# Substitutions in a nanobody designed against a DUF4265 domain-containing protein

The target was a DUF4265 domain-containing protein from Pseudomonadota.

Target sequence: MEKIAFALDIDGDWPPVATEHVWCEKTGSVYELHNAPFFIQCLALGDKFTAEPDPVNGCIFDFVVVEPSGHSLAWIIERAGLKFDDHAHELSSLGLRVEGFPRFDLFAVDVPASVDSDAVNALMDRLESLGFALAFPVWRH

Starting nanobody, numbered sequentially rather than by an antibody scheme: QLQLVESGGGLVQAGGSMRLSCAASRNIGAYNVGWHRQAPGKQRELVAKIKRDGTNYADSVKGRFTISRDNTKNTVYLQMNSLKVEDTAVYYCAAYSEIREKTAWGQGTQVTVSS

Structure prediction before any mutation:
Amino acid sequence: MEKIAFALDIDGDWPPVATEHVWCEKTGSVYELHNAPFFIQCLALGDKFTAEPDPVNGCIFDFVVVEPSGHSLAWIIERAGLKFDDHAHELSSLGLRVEGFPRFDLFAVDVPASVDSDAVNALMDRLESLGFALAFPVWRH
Amino acid sequence: QLQLVESGGGLVQAGGSMRLSCAASRNIGAYNVGWHRQAPGKQRELVAKIKRDGTNYADSVKGRFTISRDNTKNTVYLQMNSLKVEDTAVYYCAAYSEIREKTAWGQGTQVTVSS
């Protein structure tokens, strides 16, 4: 298990940081992602990928997913007057795992492959209708 | 800056088929993506969009048009079958991010359906 830095592709003011560190397990030339990212696109928890870290700074600039885990990933931002904590029990009851980045009112939601597609899609639709800003950088459900 | 470039438009006979492509300059996996069109003298209208859990189509194109995306190529497609003269328009690719609250638009590609 090792901590890997990804270089982020900043467009204007987003993402608000230049790197994101994640936990990976490396087996041979293959990395496996062990936490849900807040800014890295196209990777979900459990995905296996190949990459060549930069020989000078150790950051990953590019990668190729070689074995998708079946997990999905959602990003949620609280907008004014909304509290994501009011919905946390509902997410956990479906088996979703949520990590918060309070500085940015941002949540990363891991959706395990075993979670019922209709149920998680209905939940996401309801959160959108309530006014949460959502993105689905990896959606396999 | 996210850039979208459409291609594949041109002249086609009514009843024919055409496939439009939209190439993105960076990853668009976190975007809702779609196609709009604008006929001369009309407002731009949504034709098709692809979201997390499916696709939506304007009633006028259902059963004839199919939107798809290939995230490994950062490309969005519109397959247009059974084309009609009223499908004549400039077709625009769009990508919308709720996180950024912004829509990126392509410059458009002309589709002309002749009878």

None of these binders was made or assayed; all structures and binding effects are predictions.

## 1. Arg52Val

With Arg52Val, the predicted hold of the binder on the target loosened sharply. In the starting design, this CDR2 arginine formed salt bridges with Asp125 and Glu128 on a target helix, hydrogen-bonded to Asn121, and lay against Met124, Phe136 and Trp139. The valine design could not be placed reliably on the target. A short, uncharged side chain probably could not replace these interactions, and the starting design remained the current lead.

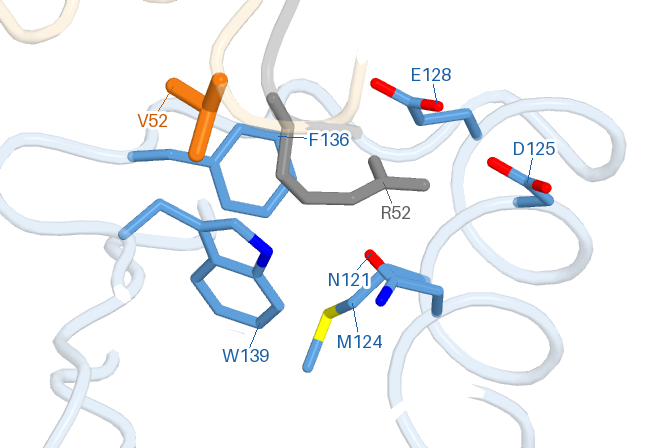
Arg52Val laid onto the earlier design's pose, with the old side chain in gray, the new one in orange, and target residues including Asp125, Glu128 and Trp139 in blue. Here and below, any dashes link polar atoms that lie close in one sampled model; a bond that most other predictions lack is treated as absent in the text.

## 2. Arg52Ser

Arg52Ser amounted to a large downgrade in predicted binding. No dependable binding mode emerged. Serine can form hydrogen bonds, but it has neither the charge to pair with target Asp125 and Glu128 nor the length to cover the neighboring aromatic rings, which suggested that a polar group alone was insufficient.

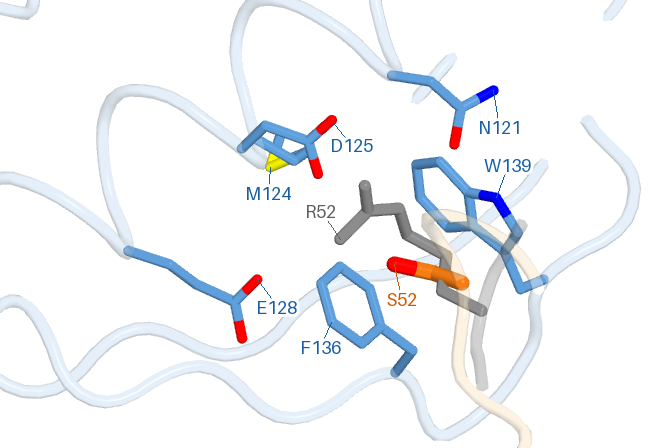
Arg52Ser with target Asn121, Met124, Asp125, Glu128, Phe136 and Trp139.

## 3. Arg26Phe

The computed outcome of Arg26Phe was a loss of binding. In CDR1, Arg26 had rested against target loop residues Asp9 and Asp11 and formed a salt bridge with Asp9, whereas phenylalanine made no persistent contact. An aromatic ring appeared poorly suited to this acidic loop. New hydrogen bonds from binder Asn27 to target Gln41 and the Pro137 backbone did not compensate, nor did packing of binder Glu98 against target Ala133.

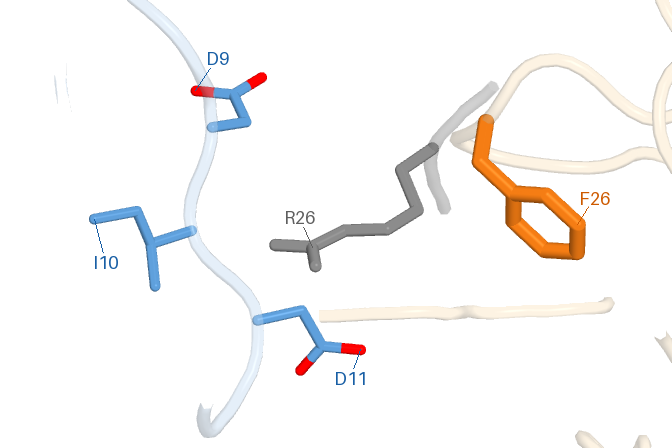
Arg26Phe with target Asp9, Ile10 and Asp11.

## 4. Arg100Lys

With Arg100Lys, the binder's modelled grip weakened relative to the current lead. Lysine at this CDR3 position kept the salt bridge with target Asp11 and the contact with Trp14, but lost arginine's hydrogen bond to the Asp11 backbone. Because the charge was conserved, that hydrogen bond was a likely source of the difference.

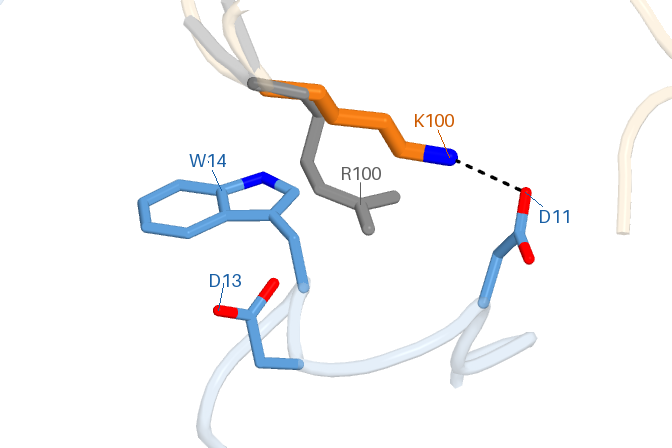
Arg100Lys with target Asp11, Asp13 and Trp14.

## 5. Glu101Ala

Glu101Ala was a neutral substitution for predicted binding. The CDR3 glutamate had formed a salt bridge with target Arg79, while alanine had no stable partner, and binder Asp53 also lost its contact with target Asn121. The salt bridge apparently contributed little, as is common when water competes for the charged groups. The substitution was not carried forward.

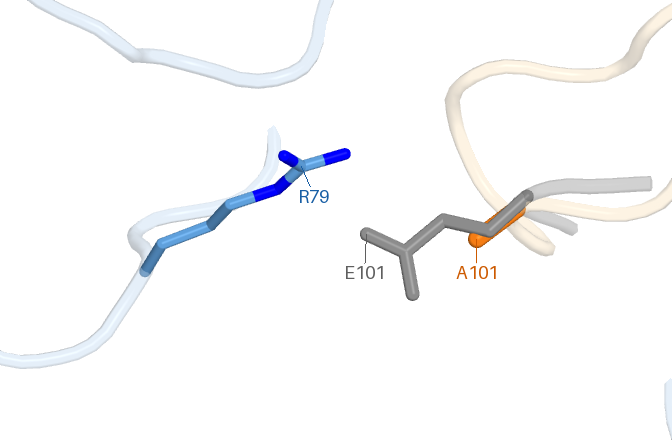
Glu101Ala with target Arg79.

## 6. Ile99His

Ile99His resulted in a large predicted loss of binding. In CDR3, Ile99 had sat against a hydrophobic patch formed by target Trp14 and the strand residues Ile77 and Ala135. With histidine, the binder's position became uncertain. The flat, polar ring was probably a poor match for a surface that accommodated a branched hydrocarbon.

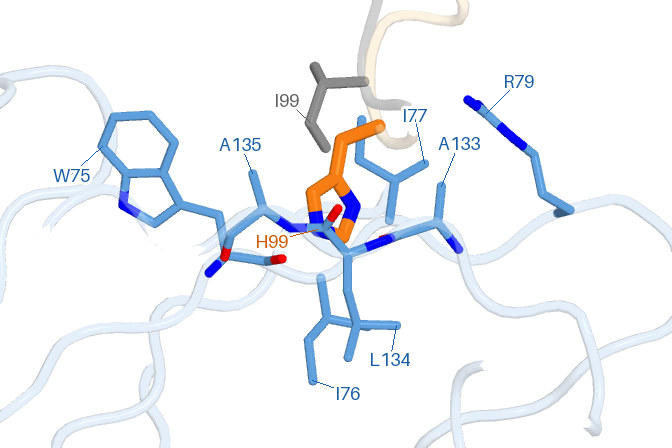
Ile99His laid onto the earlier design's pose, with target residues including Trp75, Ile77 and Ala135.

## 7. Arg52Asn

With Arg52Asn, the expected hold on the target was far looser than that of the current lead. The design gave no reliable complex. An amide could in principle hydrogen-bond to target Asn121, but it is neutral and sits on a short side chain. As with valine and serine, the missing charge and reach were the likely causes.

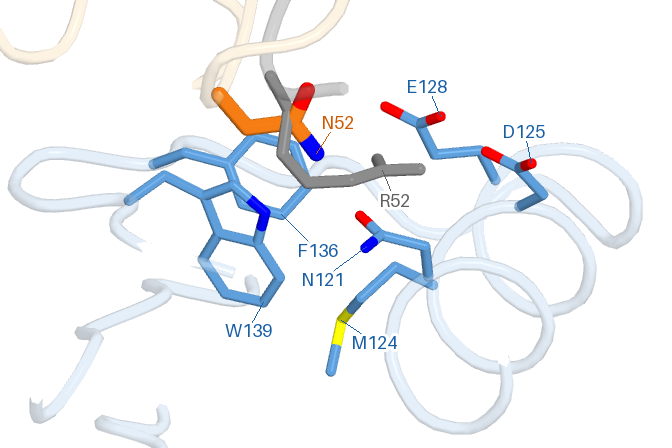
Arg52Asn with target residues including Asn121, Asp125 and Glu128.

## 8. Arg100Gln

Arg100Gln represented an upgrade in predicted binding. Glutamine gave up the salt bridge with target Asp11, but preserved the hydrogen bond to its backbone and the packing against Trp14. It added a hydrogen bond to target Asp13, and binder Ile99 gained contact with target Trp75.

Together with the lysine design, this suggested that well-placed hydrogen bonds mattered more at position 100 than positive charge, despite the acidity of the facing loop. This design became the current lead.

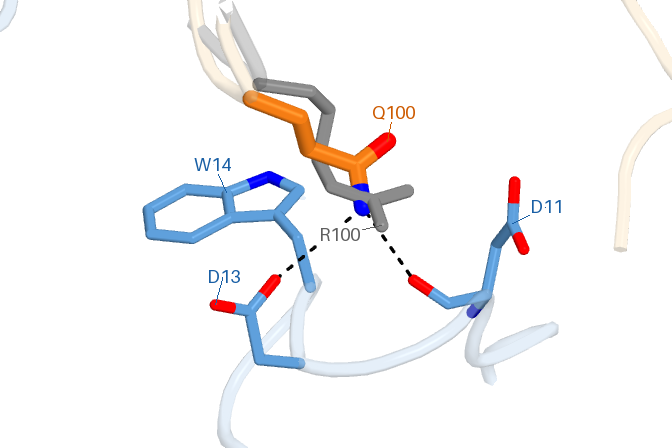
Arg100Gln with target Asp11, Asp13 and Trp14.

## 9. Ile99Arg

The predicted outcome of Ile99Arg was a severe loss of binding. In the current lead, isoleucine contacted target Trp14, Trp75, Ile77 and Ala135, whereas the arginine design had no well-defined placement. Burying a long, charged side chain in this nonpolar patch would probably be costly, consistent with the histidine result.

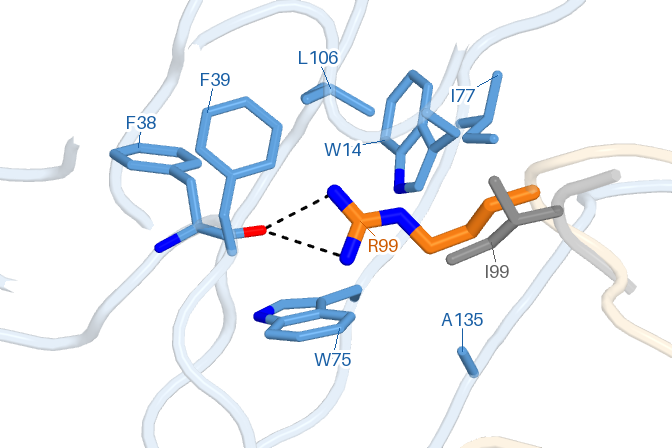
Ile99Arg with target residues including Trp14, Trp75, Ile77 and Ala135.

## 10. Arg52Val in the Gln100 background

With Arg52Val applied to the current lead, the modelled hold again loosened greatly. Arg52 had retained its earlier interactions in this background and also hydrogen-bonded to the backbone of target Asn121. The valine design once more lacked a trustworthy binding mode, indicating that the improvement in CDR3 had not relieved the dependence on this arginine.

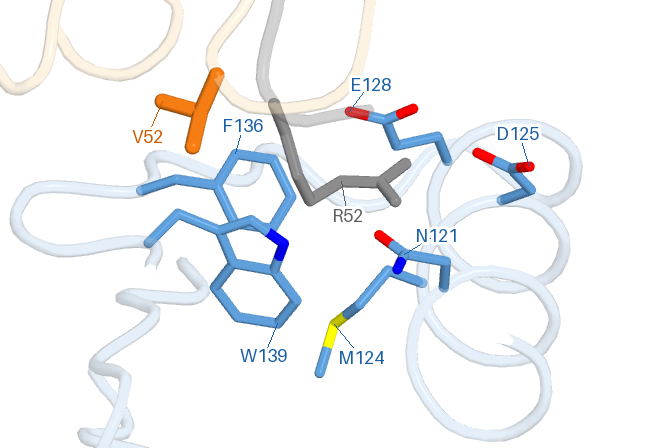
Arg52Val with target Asn121, Met124, Asp125, Glu128, Phe136 and Trp139.

## 11. Gly29Leu

Gly29Leu was a downgrade in computed binding. The CDR1 glycine had only grazed target Gln41, Phe136 and Pro137. Leucine settled against Pro137, and binder Glu101 gained packing with target Arg79, so the contacts did not account for the loss. One possibility was that the bulky side chain disturbed the seating of CDR1.

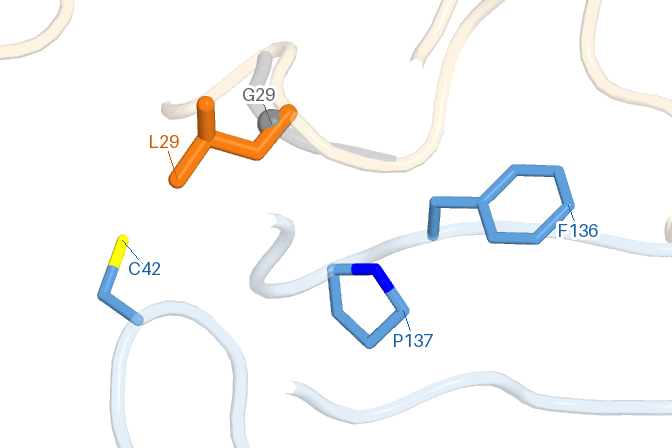
Gly29Leu with target Cys42, Phe136 and Pro137.

## 12. Arg52Leu

Arg52Leu led to a large loss of predicted binding. Leucine might have suited the nonpolar part of the arginine's site, formed by target Met124, Phe136 and Trp139, yet the binder could not be positioned with confidence. Hydrophobic bulk seemed inadequate without the polar interactions with target Asn121, Asp125 and Glu128.

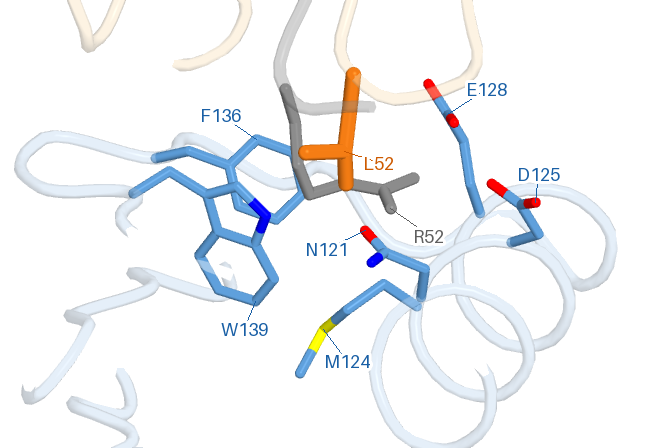
Arg52Leu with target residues including Met124, Phe136 and Trp139.

## 13. Arg26Gln

With Arg26Gln, the predicted hold of the binder on the target tightened. Glutamine still lay against target Asp9, although it lost the salt bridge, the contact with Asp11, and the hydrogen bonds that arginine had made to the Asp9 and Ile10 backbones in the current lead.

The gains appeared at nearby binder residues. The Asn27 backbone hydrogen-bonded to target Gln41, Ala30 packed against the same residue, and Tyr31 hydrogen-bonded to target Asp11. A smaller polar side chain may have let CDR1 settle more favorably while, unlike phenylalanine, staying in touch with Asp9. The Arg26Gln/Arg100Gln design became the current lead.

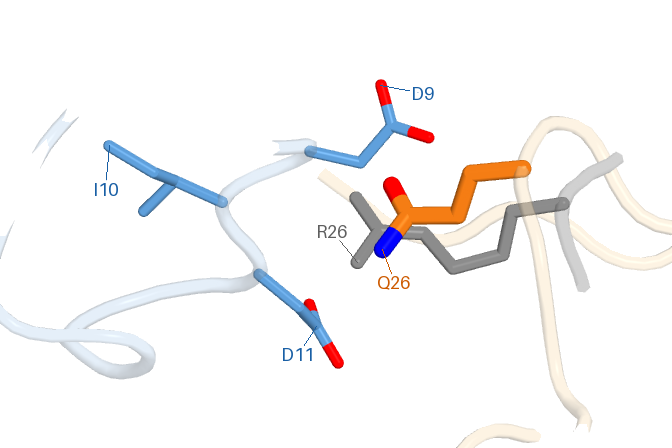
Arg26Gln with target Asp9, Ile10 and Asp11.

## 14. Glu98Gln

Glu98Gln counted as a downgrade in expected binding. The CDR3 glutamate had contacted target Leu134 and hydrogen-bonded through its own backbone to Arg79. Glutamine kept these interactions and added hydrogen bonds to target Glu128 and the Leu134 backbone, along with packing against Ala133. The contacts therefore left the loss unexplained, and Glu98 was retained.

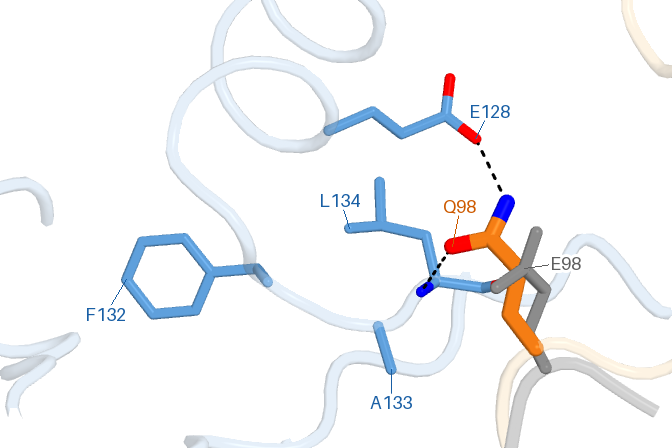
Glu98Gln with target Glu128, Phe132, Ala133 and Leu134.

## 15. Gly29Ala

The outcome of Gly29Ala was a predicted gain in binding over the current lead. Glycine and alanine made the same backbone hydrogen bond to target Gln41, so no new contact explained the gain. Alanine restricts backbone flexibility and may have steadied CDR1 without the bulk of leucine, although leucine had been examined in an earlier background. The substitution was kept.

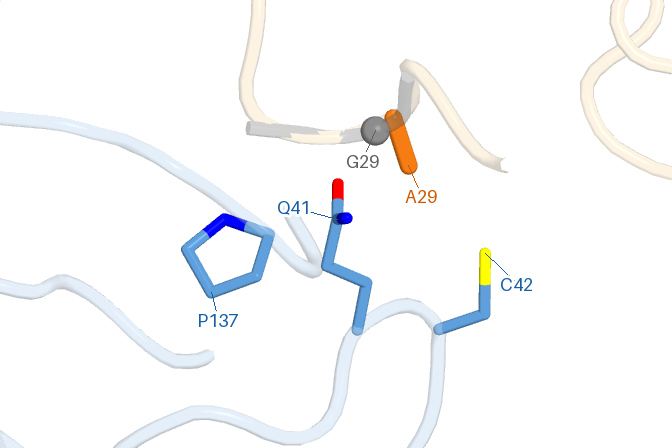
Gly29Ala with target Gln41, Cys42 and Pro137.

## Final design and target preferences

The best design overall carried Arg26Gln/Gly29Ala/Arg100Gln. It was predicted to bind far better than the starting design, and its interface was modelled with confidence.

Final sequence: QLQLVESGGGLVQAGGSMRLSCAASQNIAAYNVGWHRQAPGKQRELVAKIKRDGTNYADSVKGRFTISRDNTKNTVYLQMNSLKVEDTAVYYCAAYSEIQEKTAWGQGTQVTVSS

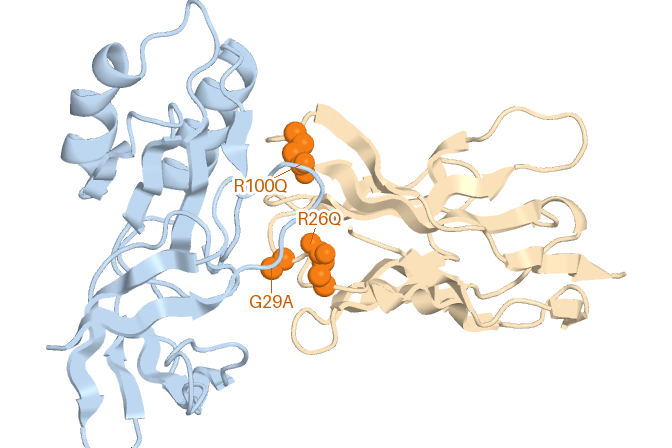
The final complex, with the target in pale blue, the binder in pale orange and the side chains that differ from the start as orange spheres.

The predictions pointed to binder positions 52 and 99 as the main supports of the interface. At 52 they favored arginine, which paired with target Asp125 and Glu128 while lying against Met124, Phe136 and Trp139. At 99 they favored the branched, nonpolar isoleucine against target Trp14, Ile77 and Ala135. The changes most clearly to avoid were shorter, neutral residues at 52 and polar or charged residues at 99.

Along the target's acidic loop from Asp9 to Asp13, the predictions preferred neutral glutamine to arginine at binder positions 26 and 100, and disfavored phenylalanine at 26 and lysine at 100. They favored a small alanine at 29 over glycine or bulky leucine, and glutamate over glutamine at 98, while position 101 tolerated the loss of its charge. Away from the main supports, neither a salt bridge nor additional contacts ensured better predicted binding.